# Changes to a nanobody against a Mur ligase domain protein

The target was a Mur ligase N-terminal catalytic domain-containing protein from Pseudomonadota.

Target sequence: MSKKRVHILGICGTFMGGLALLGKEKGMDISGCDNNVYPPMSDHLNDMGIEIIESYDPSHLPKAEEYVIGNSIMRGNPALEHLLSSKANIISGPEWLYSNILKNRKVIAVSGTHGKNYYHGNDCLDIPRPGY

Starting nanobody: QVQLQESGGGLVQAGGSLRLSCAASGRLPSDAVMGWFRQAPGTEREFVAAIFRASLVTYYADSVKGRFTISIDKAKNTVYLQMNSLKPEDTAVYYCAALYVNYLTALYGYWGQGTQVTVSS

Modelled complex:
Amino acid sequence: MSKKRVHILGICGTFMGGLALLGKEKGMDISGCDNNVYPPMSDHLNDMGIEIIESYDPSHLPKAEEYVIGNSIMRGNPALEHLLSSKANIISGPEWLYSNILKNRKVIAVSGTHGKNYYHGNDCLDIPRPGY
Amino acid sequence: QVQLQESGGGLVQAGGSLRLSCAASGRLPSDAVMGWFRQAPGTEREFVAAIFRASLVTYYADSVKGRFTISIDKAKNTVYLQMNSLKPEDTAVYYCAALYVNYLTALYGYWGQGTQVTVSS
């Protein structure tokens, strides 16, 4: 079975990078683009096997089933304008998080009023224990 | 580092209303997602509602849409859940959550201790 292809504009943002990792963990084929590609974010994404395209040039956009638009991406962005004109499947980061993570999940929490413990329903997101 | 304190639970007759509050102590990132989950005995914890702190966009589980309203007071770091037209099926412990999405851990968050809501027929 082919993996769902998702391309993220502004992938190196803290929130958008988090969505990329969540998508990868759910078995999606994640790639993204950004003008601001810096360590440590870029290194972390690369270690997960996530391709990062360092431009918003529309000619570099891969085919994807869904394009997630980062919060900083505004009208006038060349990649966004191309996606709008081609009627691509565009979704915001918050909507993507709701639809793919929150909506149908029965979240199993490891209780901790002072800790960082969290699981997603049947697909438990393992919070790093050693060395957090 | 972040503590969540729920309040406003209790016993109410079917058709009635309750307002839950969740006060967060400590600093929340501007992009935090605040939410409510609930758990009835013998079931898994399930999503109820969320609000994205930066954009104020809200999302609801289908079972509560139109009856429940989530809101936030950023100045007080407090999230509210207004629950109207309550049904016996809404009986559960309601948990407040502060959820963080970032490139290091993907998703993590803090949970409150929960507040009991009981809806009698």

All structures and binding outcomes here were computed, not measured.

(1) The first candidate combined F52W in CDR2 with Y108I in CDR3, numbering each chain sequentially, and predicted affinity was much lower. In the parent, the best design so far, F52 lay against target F15, P94 and L97, and Y108 against target I127. Tryptophan may have crowded the first patch, but no reliable pose emerged to show it.

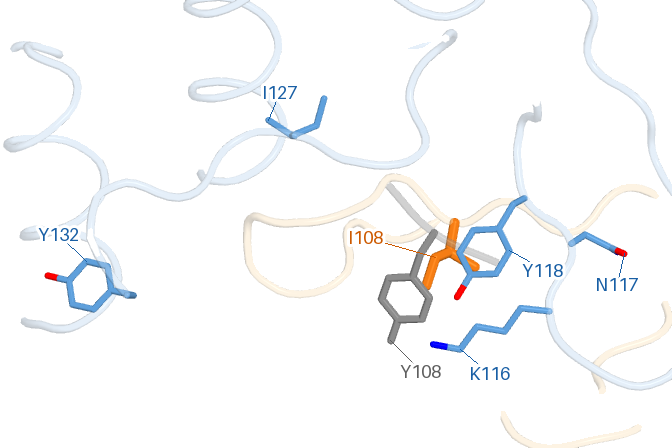
Y108I near target Y118 and I127, with the old side chain gray, the new one orange and target residues blue. These views use one predicted model apiece and draw its polar contacts as dashes; the text follows the consensus of the predictions, so the two can differ.

(2) With F52I and Y59L, both in CDR2, the nanobody was predicted to bind far more weakly. Its Y59 had covered target P94, E95 and Y98 and hydrogen-bonded to both the backbone and side chain of E95. The new pose was uncertain, but losing two aromatic rings and a hydroxyl was a plausible cause.

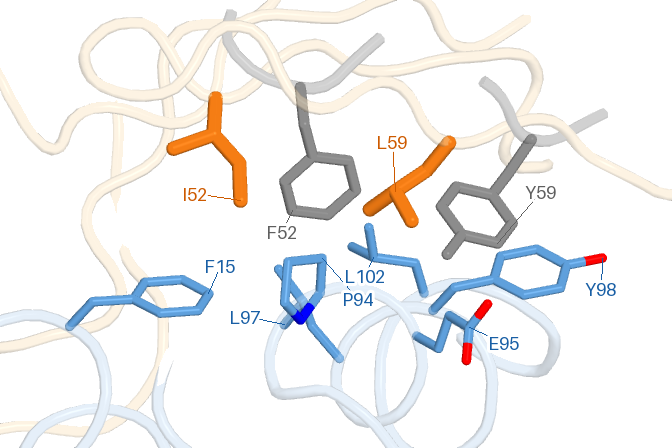
Y59L and F52I with target F15, P94, E95, L97 and Y98.

(3) Y103H, in CDR3, gave much lower predicted affinity. The tyrosine had nestled among target T14, G17, P40, M41 and H44, with backbone hydrogen bonds to T14 and H44. Histidine, smaller and more polar, probably filled that site poorly, although this candidate could not be placed with confidence.

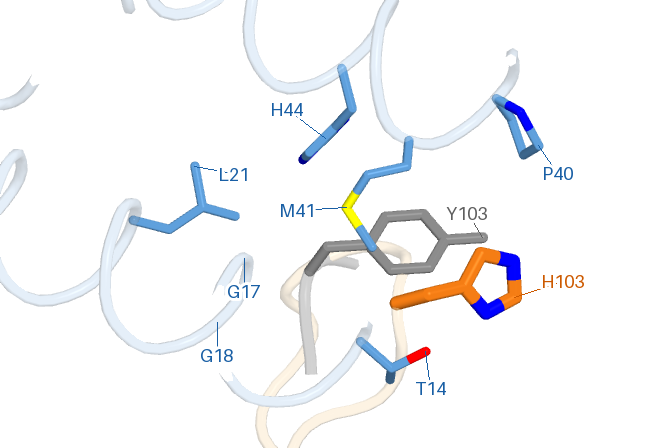
Y103H laid onto the parent's pose, among target T14, P40, M41 and H44.

(4) Next came V33F in CDR1 and L104D in CDR3, and predicted binding was far weaker. The nanobody's V33 had only grazed target L97, and its L104 target H44. Such light contacts did not explain the loss, and the new pose was unresolved.

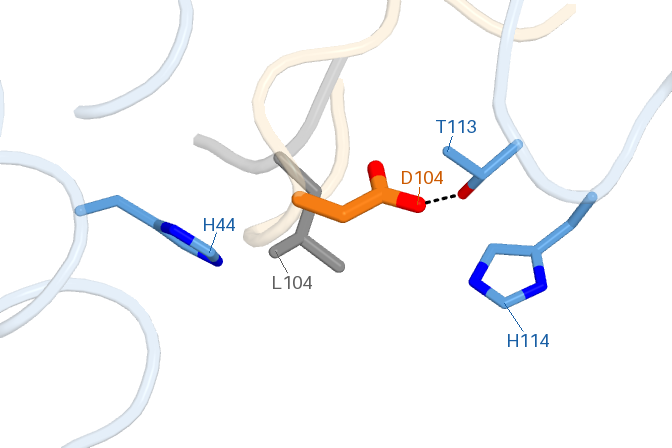
L104D with target H44, T113 and H114.

(5) Y108W alone lowered predicted affinity. It put a larger ring system where the tyrosine had met target I127. No dependable pose resulted, so a dislike of bulk here was only an inference.

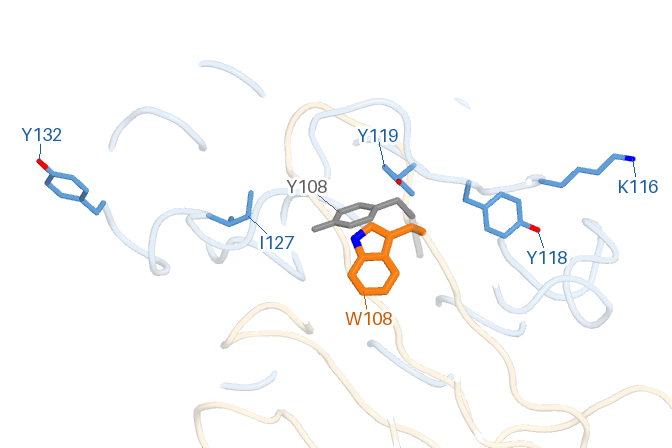
Y108W with target K116, Y118 and I127.

(6) Pairing F52R with the CDR3 change G109E made predicted affinity much lower. Arginine brought a charge to a position facing hydrophobic target F15, P94 and L97, while glutamate replaced a glycine that had brushed target G115. Either could have been costly, and the new arrangement was unclear.

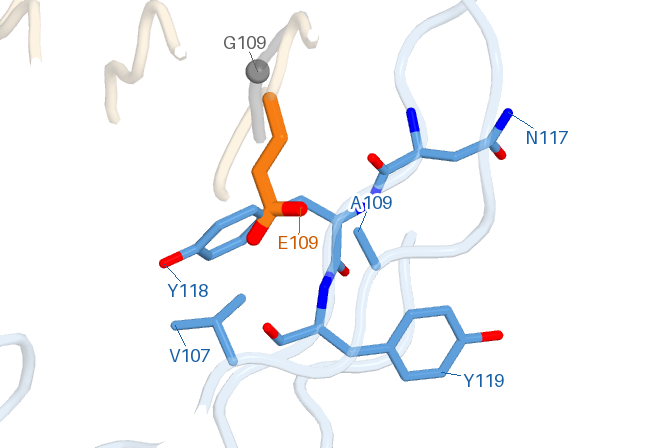
G109E laid onto the parent's pose, near target A109, N117 and Y118.

(7) The candidate carrying Y108S was predicted to bind more tightly. The pose shifted, and serine rested against target N117, whereas tyrosine had met I127. Given the tryptophan result, a small side chain may have let CDR3 settle more comfortably. This became the parent.

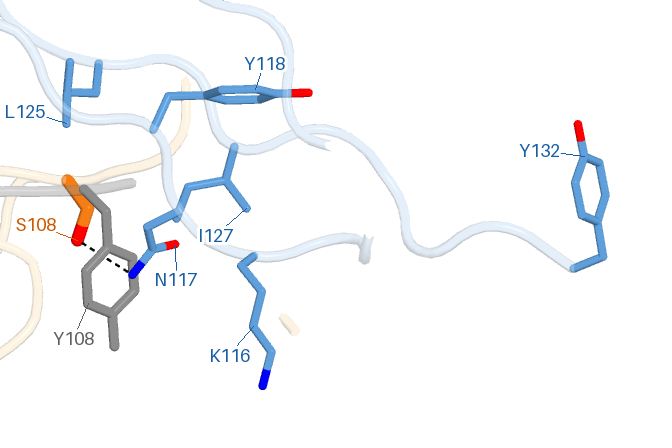
Y108S with target N117, Y118 and I127.

(8) G109A, at the neighboring position, gave higher predicted affinity. The pose moved again, and a faint contact with target I127 gave way to one with K116. That explained little, though alanine may have helped by restricting the loop's flexibility. The parent now carried Y108S and G109A.

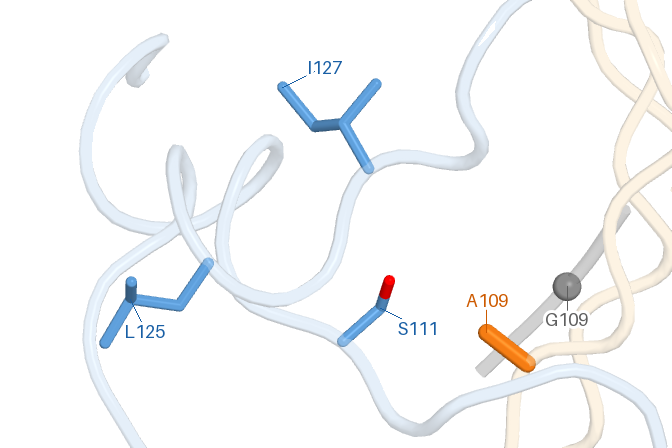
G109A with target S111, L125 and I127.

(9) With Y59W, predicted affinity was far lower. The nanobody adopted a different pose, in which tryptophan lay against target I69, G70, N71 and S92. The tyrosine's packing with target P94, E95 and Y98 and its hydrogen bonds were gone, suggesting that the larger ring suited the original site poorly.

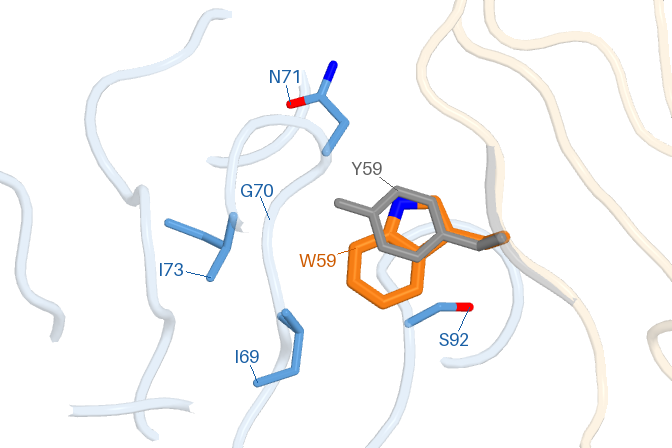
Y59W with the parent laid onto the new pose, near target I69, G70, N71 and S92.

(10) Y103H, tried on the current parent, was again predicted to bind much more weakly. In a different pose, histidine merely skimmed target H44, without the packing around T14, G17 and M41 or either hydrogen bond. Those bonds used the nanobody's backbone, but apparently needed a suitable side chain to hold it in place.

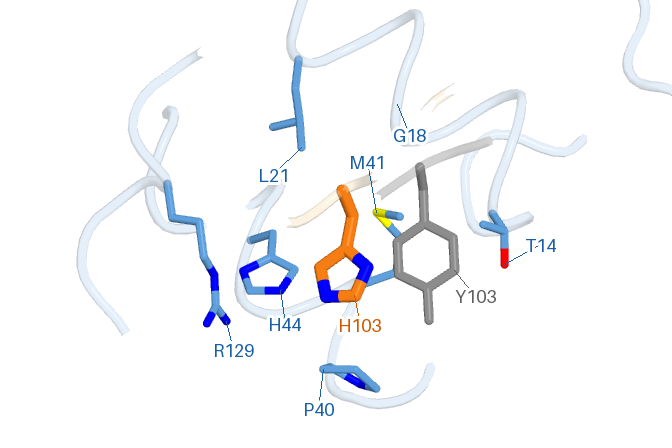
Y103H with target T14, P40, M41 and H44.

(11) Y110E, in CDR3, left predicted affinity about the same. Tyrosine had leaned on target G115, while glutamate found no lasting partner, so that contact seemed to contribute little. The parent kept Y110.

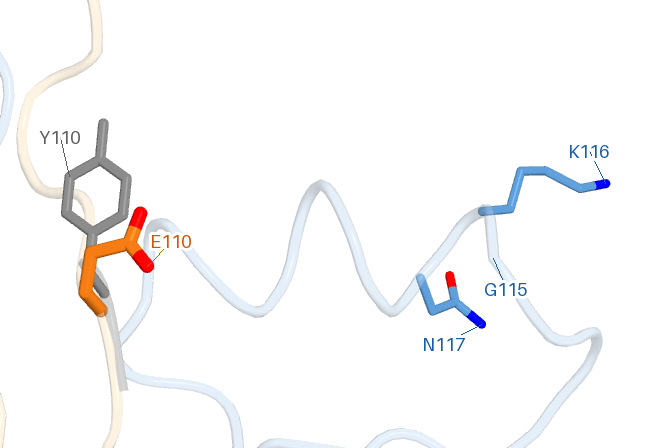
Y110E with target G115, K116 and N117.

(12) A106P together with the reversion S108Y, both in CDR3, sharply lowered predicted affinity. In a shifted pose, proline kept alanine's contacts with target L21 and L22, and tyrosine brushed target K116 and N117, where serine had brushed N117. Undoing a favorable change probably hurt, and proline may have strained the loop, but their shares could not be separated.

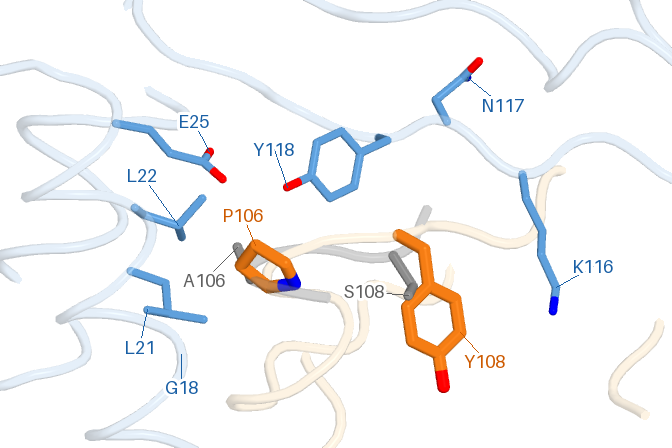
A106P and S108Y with target L21, L22, K116 and N117.

(13) P29F in CDR1 together with Y103W raised predicted affinity. Tryptophan kept the tyrosine's packing and both backbone hydrogen bonds, and reached target P40, which the parent's tyrosine no longer did. As the pose shifted, the nanobody's Y59 lost its bond to the target E95 side chain. Position 29 made no stable contact before or after, so the larger ring at 103 was a plausible contributor, but neither change was tested alone. Both passed into the new parent.

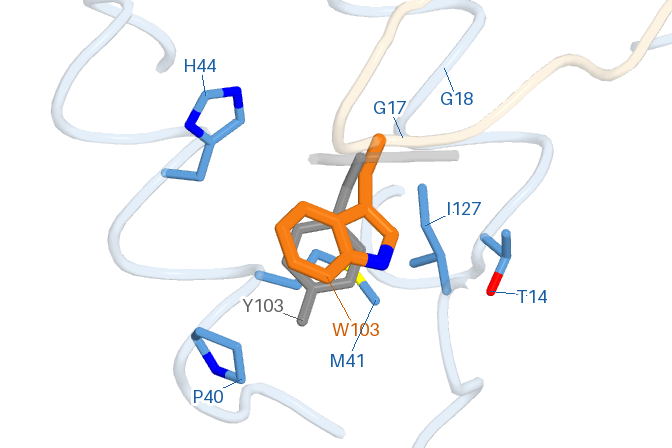
Y103W among target T14, G17, P40, M41 and H44.

(14) A candidate with L104F and L107F, both in CDR3, was predicted to bind more weakly. Position 104 exchanged glancing contacts with target L21 and H44 for one with T14, and position 107 kept target L22 but traded I108 for Y118. In the shifted pose, nanobody V101 gained target L22 and N102 gained target T14, while A106 lost L22. The added bulk seemed to rearrange the loop without improving its fit.

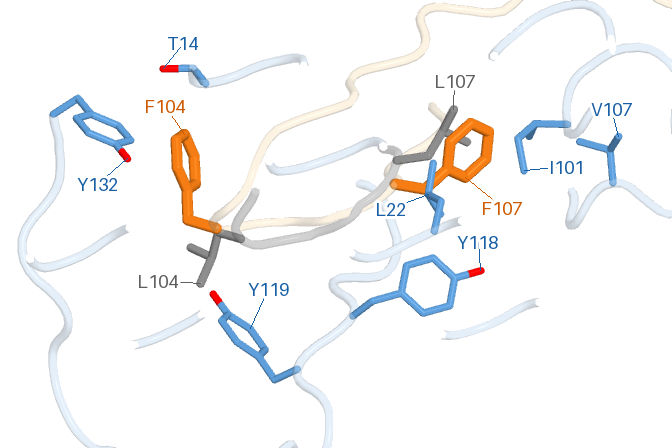
L107F and L104F with target T14, L22 and Y118.

(15) Predicted affinity was lower with R27Q in CDR1 and L99Y in CDR3. Neither residue at 27 engaged the target steadily. The nanobody's L99 had grazed target L102 and I108, and tyrosine pressed against L102, but the pose shifted and framework F37 lost target I108. The gain may have come at the expense of a more useful contact.

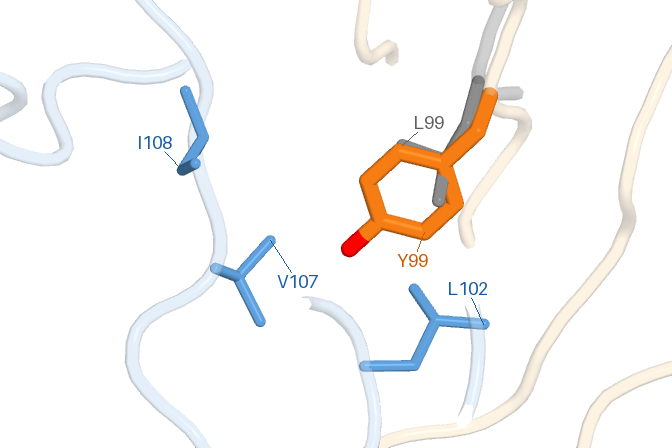
L99Y with target L102, V107 and I108.

(16) Y59W, repeated on this parent, was predicted to bind far more weakly. This time tryptophan stayed on target P94, E95 and Y98, but hydrogen-bonded to the side chain of E95 instead of its backbone. With the accompanying shift, nanobody F52 lost target L97, while Y110 picked up target H114. Both tryptophan candidates suggested that tyrosine's geometry mattered more than extra surface.

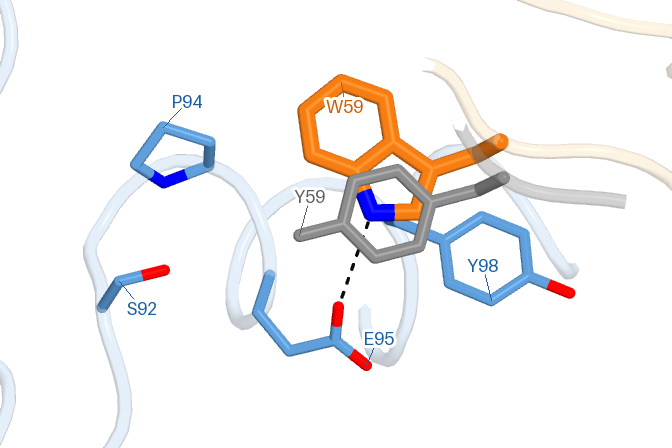
Y59W with target S92, P94, E95 and Y98.

(17) The CDR3 change N102V made predicted affinity much lower. Asparagine had touched target T14, G17, G18 and L21 only lightly, and the candidate had no trustworthy pose, so contacts offered little explanation. Valine, branched close to the backbone, may have disfavored the loop's shape.

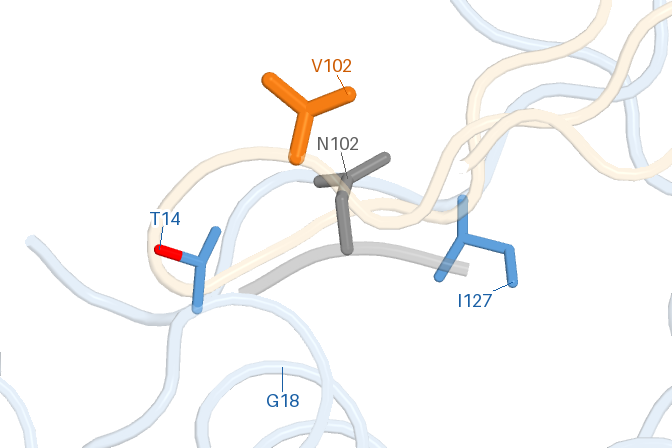
N102V with target T14, G18 and I127.

(18) With R27P in CDR1 and V101R in CDR3, predicted binding was far weaker. The nanobody's R27 had no persistent partner, whereas its V101 fitted against target F15, G18 and L97. A long, charged side chain probably suited that nonpolar spot badly, though the pose was undetermined and proline could also have disturbed CDR1.

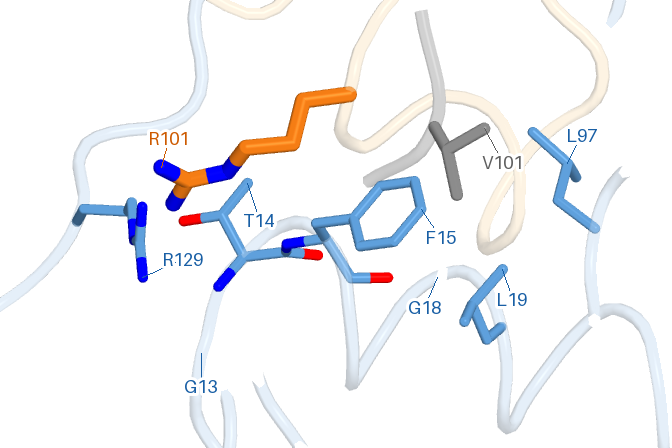
V101R laid onto the parent's pose, near target F15, G18 and L97.

The best design was candidate 13, carrying P29F, Y103W, Y108S and G109A. It had a confidently modelled interface and was predicted to bind far more tightly than the starting nanobody.

Final sequence: QVQLQESGGGLVQAGGSLRLSCAASGRLFSDAVMGWFRQAPGTEREFVAAIFRASLVTYYADSVKGRFTISIDKAKNTVYLQMNSLKPEDTAVYYCAALYVNWLTALSAYWGQGTQVTVSS

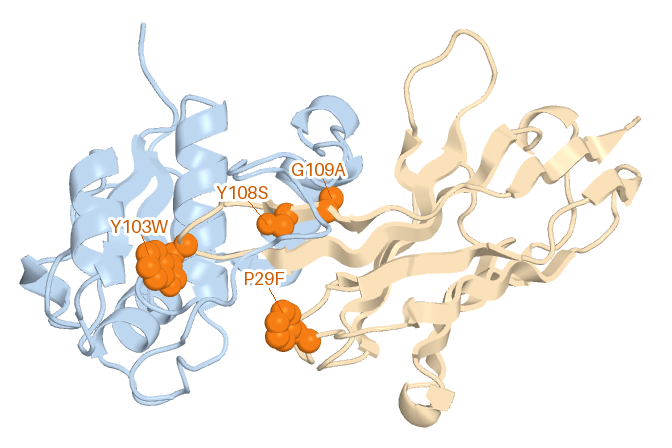
The final complex, with the target pale blue, the nanobody pale orange and side chains that differ from the start as orange spheres.

Overall, the predictions favored a largely aromatic and hydrophobic binding surface. Nanobody F52 and V101 shared the patch around target F15 and L97. Tyrosine was preferred at 59, covering target P94 and Y98 and bonding to the E95 backbone. Position 103 called for a large aromatic residue, tryptophan or tyrosine, among target T14, P40, M41 and H44. Around these, nanobody A106 and L107 met target L22, framework F47 and Y60 engaged target Y98, and framework F37 and W111 rested on target I108. Small residues did best near the end of CDR3, with serine at 108 and alanine at 109.

The clearest things to avoid, each lowering predicted affinity on its own, were tryptophan at 59 or 108, histidine at 103 and valine at 102. Arginine at 52 or 101 and extra bulk at 99, 104 or 107 also looked unfavorable, though that evidence came only from paired changes.